# Mutating a minibinder against a bacterial SDR family oxidoreductase

A surface made of exposed strand backbone and small hydrophobic side chains poses a double chemical problem. Its amides and carbonyls need hydrogen-bond partners, while the nonpolar patches beside them need covering by side chains of matching shape. This was the problem at a site on a bacterial oxidoreductase of the short-chain dehydrogenase/reductase (SDR) family, approached here with a 64-residue minibinder. All structures and binding outcomes below were computational predictions, and none came from an assay.

Target sequence: MIDVNLRAVFFVLQAAARRMLQQDPIPDSELRGKLIQTASIASYRGGNQLMTPYSASKAGVVSLTRSAAQALARHRITSNCVCPGAVETAMWEQVDREWGALEGLGQGEAWKRRIRNIPLGRPERAEDVAGVMAFLAGPDSDYMTGQAINVDGGLVMGN

Starting binder: MSLSDLIRVLKLFKKDKKGKLYLAVVVSAPASEETKKVFKALEEKVKDRPEVEEVTPEELAKLA

This is the structural model for those sequences.
Amino acid sequence: MIDVNLRAVFFVLQAAARRMLQQDPIPDSELRGKLIQTASIASYRGGNQLMTPYSASKAGVVSLTRSAAQALARHRITSNCVCPGAVETAMWEQVDREWGALEGLGQGEAWKRRIRNIPLGRPERAEDVAGVMAFLAGPDSDYMTGQAINVDGGLVMGN
Amino acid sequence: MSLSDLIRVLKLFKKDKKGKLYLAVVVSAPASEETKKVFKALEEKVKDRPEVEEVTPEELAKLA
């Protein structure tokens, strides 16, 4: 069960790690570098037939994140990933049209129903995801490795 | 189909006399318009430091 996109992520993580191992340690840091993955920006959970094609599974990216964290911790390289919810994008128009047709809904109704199920009550924005990525890239996350973080307004809770 | 059709890569680095010191590498799959928006937003959040440059996966692999 090998996803071409997961293979691509794996090869790039290896290349990034090798580059970090070949450079001098970061001054005034315990770490040599940080690897940050994102599983899916537009995925929808719960058997939604209007989900767009997902090229790299969340489970696969999470597994790669954990494996990289285990393999690279001795080299002071961390590995973490972000799992976004429903980022506001042009793809929401396609989901709305296709979902609406399956449910007999007008334009915008399927998307409005999906948004209502987000506890924070709005669509996710690119900056919501970017803010957590910036935190993971900066020094405040230096003791974190092997973590998968849901950034989805509470759409998925637990685990 | 190339790797850059499948994934997008963002590196965060700073320059010194020896070249680029990589601080973090961000990998997003799938390569999509959503990823472009997220990467642009990330660049805005960190634009003063460190330096940010999107690279192709192939370019990154050659640097290793």

In the starting model, the binder's second strand paired with the target's strand at Lys34, Ile36 and Thr38. The binder's first helix lay against the target helix spanning Ala126 to Ala134, and its N-terminal loop met target Val4, Ala8 and Val12. Each step mutated the current lead, initially this starting binder, and was compared with it.

## Step 1: Val38Ile + Ala64Ser

Binder Val38, in the first helix, touched target Ile41, Ala126, Val129 and Met133. The C-terminal Ala64 touched target Ala15 and Arg18, with a backbone hydrogen bond to Gln22. Predicted affinity increased, and the double mutant became the current lead. Ile38 kept the same partners, while Ser64 had no lasting target contact. A larger side chain might have filled the hydrophobic patch better, but this step could not separate the two mutations.

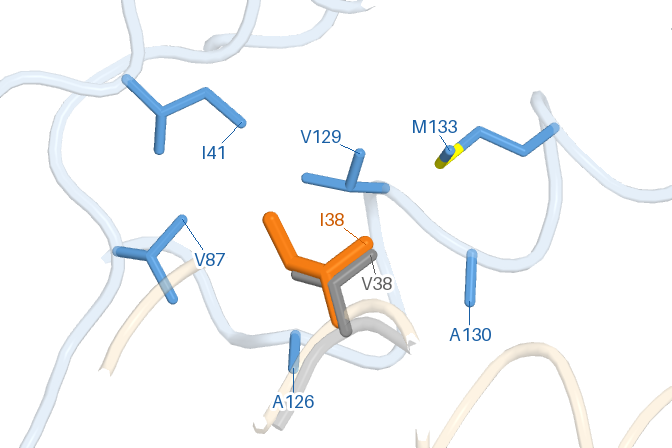
Val38Ile beside target Ile41, Ala126, Val129 and Met133, with the old side chain gray, the new one orange and target residues blue. Throughout, dashed lines are the polar contacts of just the one model drawn; the text counts only contacts that most of the models share.

## Step 2: Ile7Tyr

Ile7, in the binder's N-terminal loop, rested against target Ala8 and Val12. Tyrosine was predicted to be deleterious. It touched only Ala8, and binder Leu6 and Val27 lost contact with target Ala8 and Val9, respectively. A rigid ring with a polar tip probably fitted this small aliphatic surface poorly.

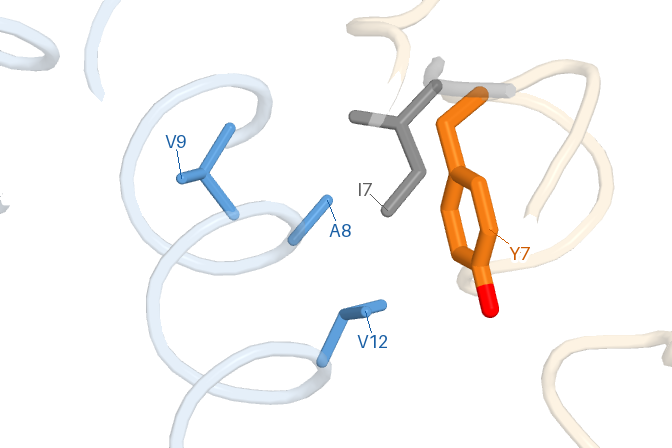
Ile7Tyr near target Ala8, Val9 and Val12.

## Step 3: Leu21Met + Val26Gln

Both positions lay in the binder's second strand, Leu21 against target Gln23 and Ile26, and Val26 against target Ile36 and Met133. Together the mutations decreased predicted affinity. Met21 moved to target Arg19 and took over binder Tyr22's backbone hydrogen bond to Gln23. Gln26 paired with the backbone of target Ile36 and touched Val12, but left Met133. A polar amide in a hydrophobic position was a plausible cost, though neither mutation was tested alone.

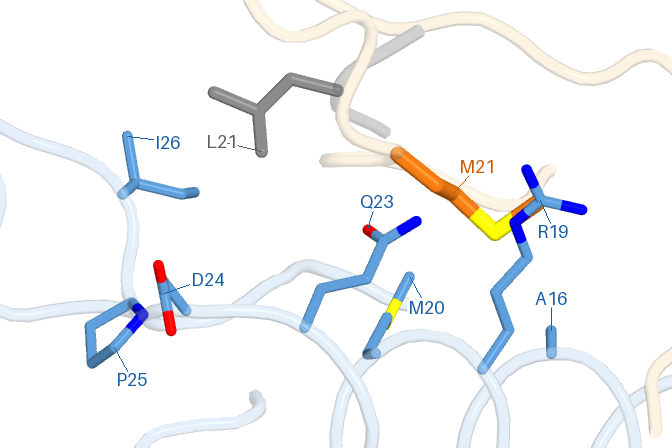
Leu21Met among target Arg19, Gln23 and Ile26.

## Step 4: Ile38Val

Binder Ile38, which touched target Ile41, Ala126, Val129 and Met133, was returned to valine. The reversion was predicted to be neutral, and the lead kept Ile38. Valine lost only the Ile41 contact. Either branched side chain apparently served, which pointed to Ala64Ser as the likelier source of the first step's gain, although its contacts offered no explanation.

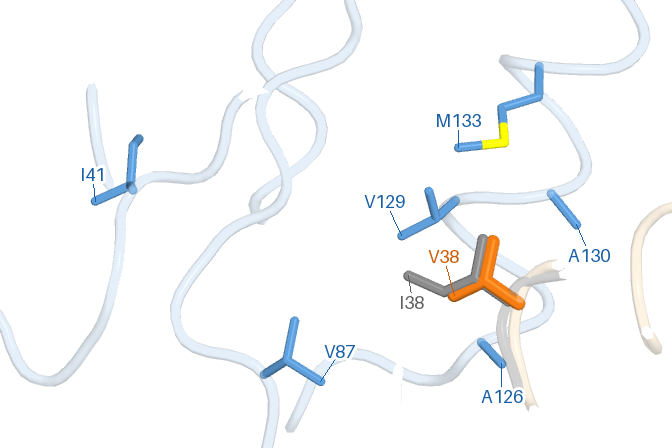
Ile38Val facing target Ile41, Ala126, Val129 and Met133.

## Step 5: Lys20Asp + Glu34Ala

Lys20, in the binder's second strand, only grazed target Arg19 and Gln23, while Glu34, in its first helix, touched target Ile41 and Thr89. Predicted affinity was essentially unchanged, and the pair was not kept. Asp20 touched target Gln23, and Ala34 touched Ile41 and Val87. The binder shifted, with its Gly19 and Leu21 gaining contacts to target Arg19 and Gln23 that Tyr22 gave up. Gains and losses may have balanced.

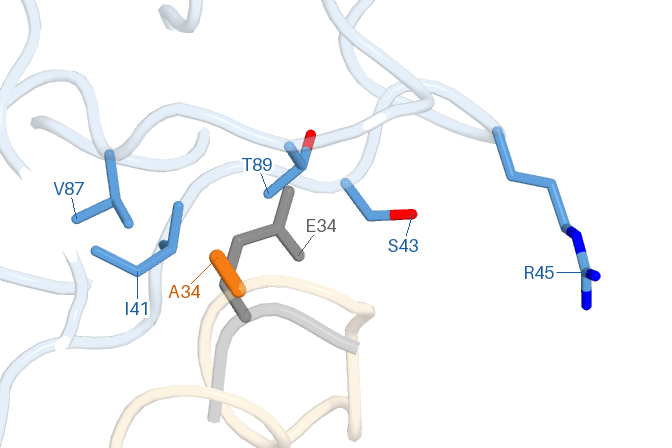
Glu34Ala near target Ile41, Val87 and Thr89.

## Step 6: Leu42Tyr

Leu42, in the binder's first helix, sat against target Met133 and Ala134. With tyrosine, predicted affinity decreased. The mutant could not be placed reliably on the target, so its contacts were unknown. The larger ring may have lacked room between the helices.

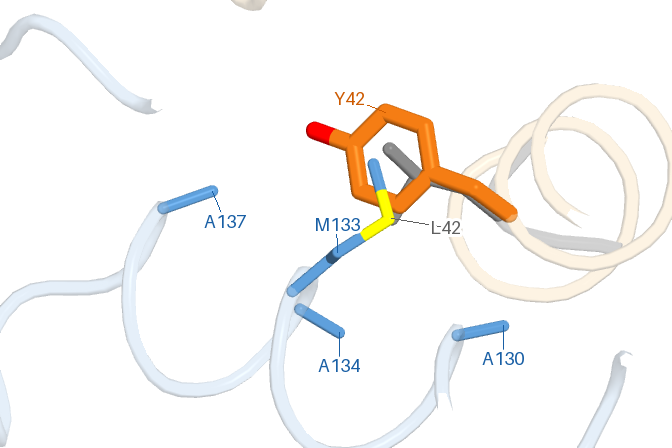
Leu42Tyr beside target Ala130, Met133, Ala134 and Ala137.

## Step 7: Ile7Trp + Val26Trp

Binder Ile7 touched target Ala8 and Val12, and binder Val26 touched target Ile36 and Met133. The two tryptophans were jointly predicted to be deleterious. Trp7 kept both partners. Trp26 paired with the backbone of target Ile36 and touched Gln37, but lost Met133, and binder Val9 left target Val12. Excess bulk was a reasonable suspect at either position.

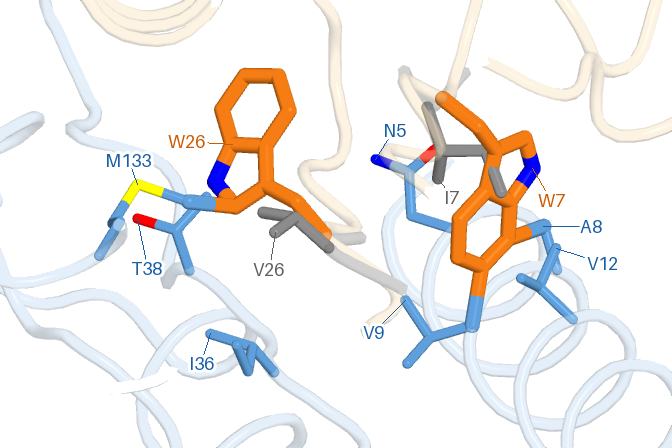
Ile7Trp + Val26Trp with target Ala8, Val12, Ile36 and Met133.

## Step 8: Ile7Met

Binder Ile7, against target Ala8 and Val12, was next replaced by methionine. Predicted affinity stayed about level, so isoleucine remained. Met7 kept both partners and added target Val9, while the binder's own Val9 lost target Val12. A flexible, nonpolar chain seemed to adapt to this surface better than tyrosine had.

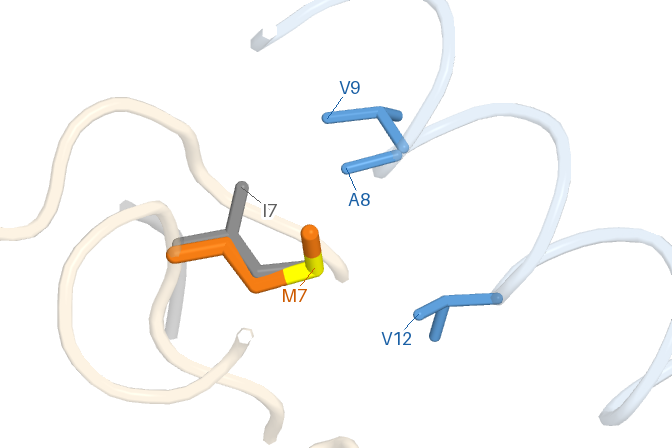
Ile7Met against target Ala8, Val9 and Val12.

## Step 9: Ser28Gly + Ala41Glu

Ser28, in the binder's second strand, touched and hydrogen-bonded to target Thr38. Binder Ala41, in the first helix, touched target Ala126 and Glu127. This combination decreased predicted affinity. The binder shifted, Gly28 bonded to Thr38 through its backbone, and Glu41 kept its partners but brought a negative charge close to Glu127. Repulsion, the lost hydroxyl or a more flexible strand could each have contributed.

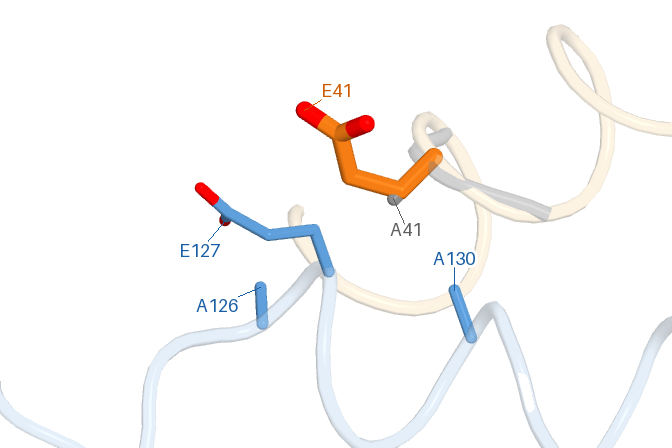
Ala41Glu next to target Ala126, Glu127 and Ala130.

## Step 10: Val46Gly

Val46, in the binder's first helix, made only marginal contact with target Ala134. Glycine there was predicted to be deleterious. It made no persistent target contact, but so little was lost that the likelier cost was internal, since glycine tends to destabilize helices and removes side-chain packing.

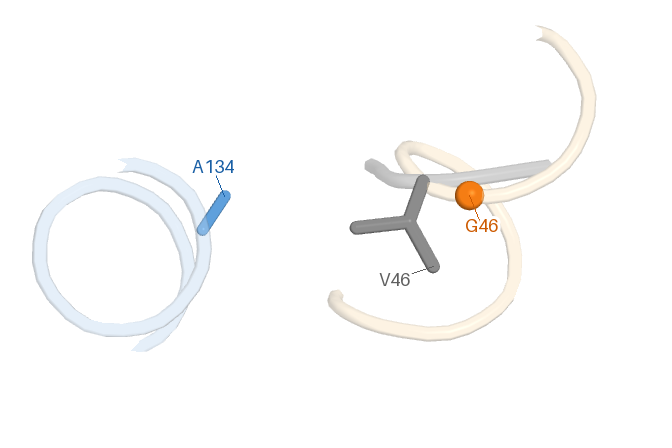
Val46Gly near target Ala134.

## Step 11: Ser28Asp + Glu34Leu

Binder Ser28 hydrogen-bonded to target Thr38, and binder Glu34 touched target Ile41 and Thr89. Predicted affinity fell for the pair. Asp28 still touched Thr38 and formed a salt bridge with target Lys58, but lost the hydrogen bond. Leu34 exchanged target Ile41 for Val87, and binder Leu6, Val27 and Ala41 lost contacts. The salt bridge may not have repaid the cost of moving a carboxylate out of water, though Leu34 could also have been responsible.

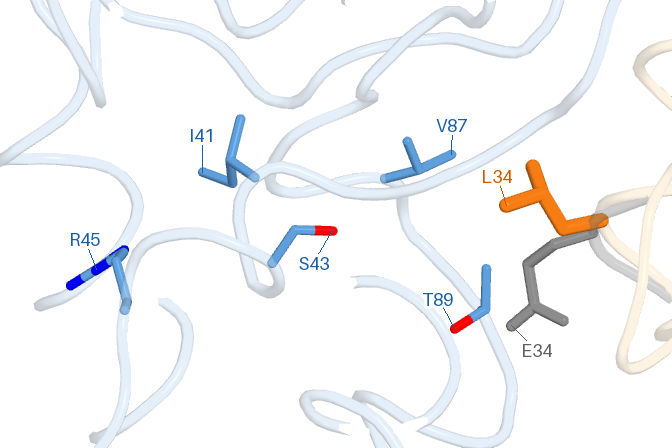
Glu34Leu among target Ile41, Val87 and Thr89.

## Step 12: Lys11Ala

Lys11, in the binder's first strand, had no regular contact with the target. Replacing it with alanine produced a large increase in predicted affinity, and this mutant became the current lead. Ala11 had no regular contact either, so the interface did not explain the gain. An effect on the binder's own fold or overall charge was possible.

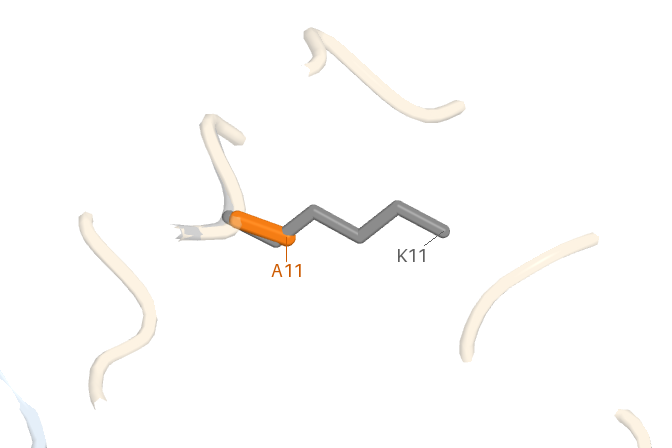
Lys11Ala, with no target residue close enough to be drawn.

## Step 13: Leu21Phe

Binder Leu21 lay against Gln23 and Ile26 in a target loop. Phenylalanine was predicted to be deleterious. It kept those partners and added target Asp24 and Pro27, while binder Asp16 moved away from the like charge of Asp24. These apparently favorable changes did not explain the result, although a large nonpolar ring may have suited this partly polar loop poorly.

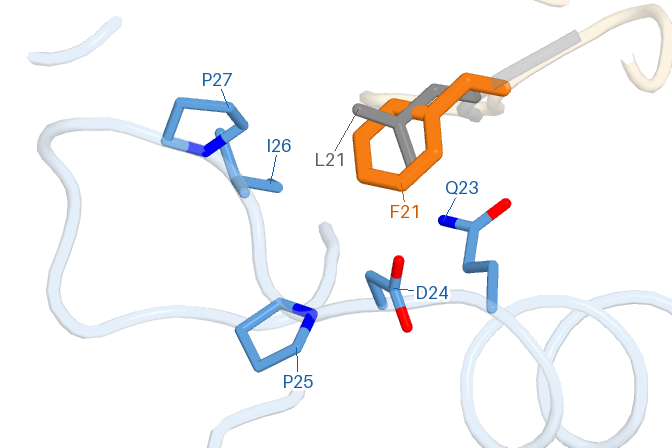
Leu21Phe along target Gln23, Asp24, Ile26 and Pro27.

## Step 14: Leu6Tyr + Lys45Met

Leu6, in the binder's N-terminal loop, touched target Val4, and Lys45, in its first helix, lay across target Ala130, Gly131 and Ala134. The double mutation lowered predicted affinity. Tyr6 still touched Val4, whereas Met45 traded Ala134 for target Glu127. Losing a positive charge near that acidic residue may have mattered, but the tyrosine could not be excluded.

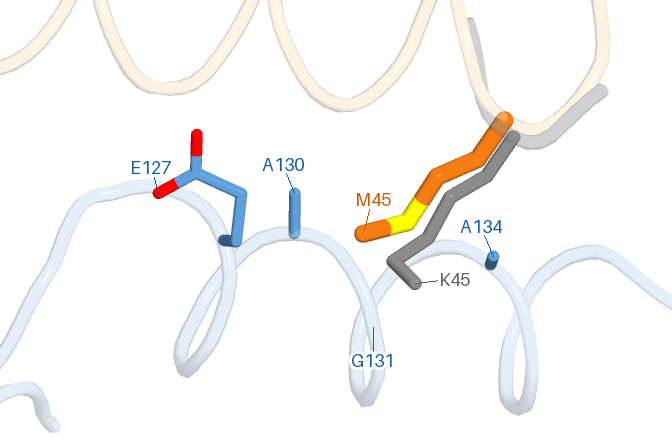
Lys45Met over target Glu127, Ala130, Gly131 and Ala134.

## Step 15: Lys20Leu

In the current lead, binder Lys20 made a backbone hydrogen bond to target Arg19. Leucine caused a large decrease in predicted affinity. The bond disappeared, Leu20 only brushed target Gln23, and binder Leu21 and Ala24 lost contact with target Gln23 and Lys34, respectively. Because aspartate had been tolerated in an earlier pair, the position probably needed polarity more than positive charge, perhaps to preserve the local backbone shape.

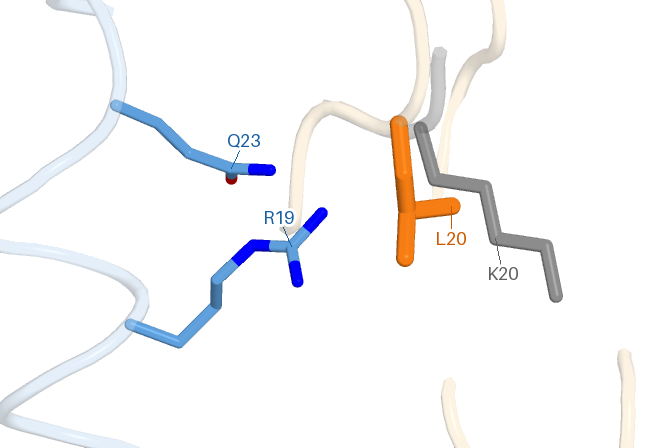
Lys20Leu near target Arg19 and Gln23.

## Step 16: Ser64Asn

Ser64, at the binder's C-terminus, had no lasting target contact. Asparagine was predicted to be neutral, and serine was retained. Asn64 was similarly unengaged, as might be expected when one small polar residue replaces another at a free chain end.

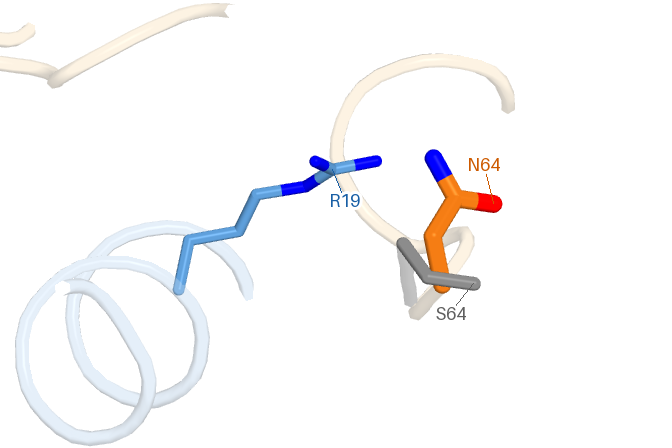
Ser64Asn with target Arg19.

## Step 17: Val9Ile + Leu21His

Binder Val9, in the first strand, touched target Val12, and binder Leu21 touched target Gln23 and Ile26. Predicted affinity increased, making this the current lead. Ile9 stayed against Val12. His21 touched target Gln23 and Asp24 and hydrogen-bonded to the Asp24 backbone, a bond that leucine and phenylalanine side chains cannot make. That bond or fuller packing by Ile9 could have supplied the gain. Binder Asp16 again moved away from Asp24, but it had also done so with Leu21Phe.

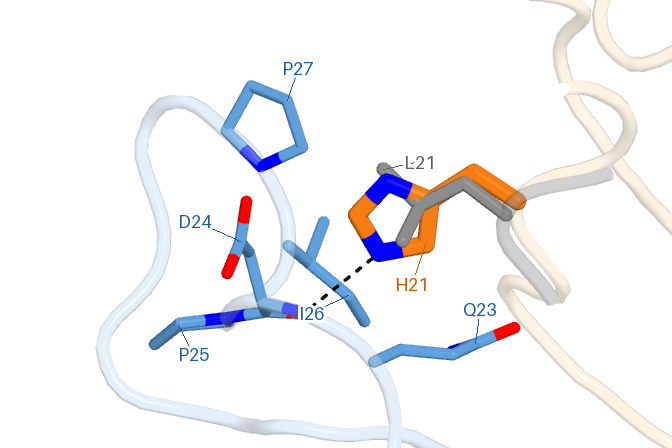
Leu21His beside target Gln23, Asp24 and Ile26.

## The final design and what this target wants

The best design was the lead after step 17, carrying Val9Ile + Lys11Ala + Leu21His + Val38Ile + Ala64Ser. Its predicted affinity was far higher than the starting binder's, and its interface was modelled with confidence.

Final binder: MSLSDLIRILALFKKDKKGKHYLAVVVSAPASEETKKIFKALEEKVKDRPEVEEVTPEELAKLS

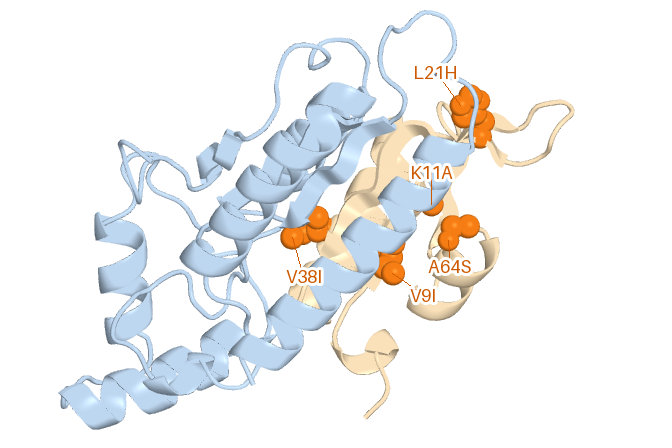
The final complex, with the target pale blue, the binder pale orange and side chains that differ from the start as orange spheres.

The predictions favored a binder strand whose Leu23, Val25 and Val27 paired with the backbone of target Lys34, Ile36 and Thr38, flanked by aliphatic side chains. These included valine at binder position 26, valine or isoleucine at 38 and leucine at 42, all meeting target Met133. Isoleucine or methionine at binder position 7, with isoleucine or valine at 9, covered the target helix around Ala8 and Val12.

At the polar edge, the favored design kept binder Lys18 in a salt bridge with target Asp24, a polar residue at position 20, and His21 bonded to the target loop, though histidine was tested only alongside Ile9. It also retained binder Ser28 against target Thr38, and Ala41 and Lys45 against the target helix bearing Glu127. Away from direct contact, the predictions strongly favored alanine over lysine at binder position 11.

Single mutations argued against tyrosine at binder positions 7 and 42, phenylalanine at 21, glycine at 46 and especially leucine at 20. Paired mutations suggested, less firmly, avoiding glutamine or tryptophan at 26, replacements for Ser28, and a negative charge facing target Glu127.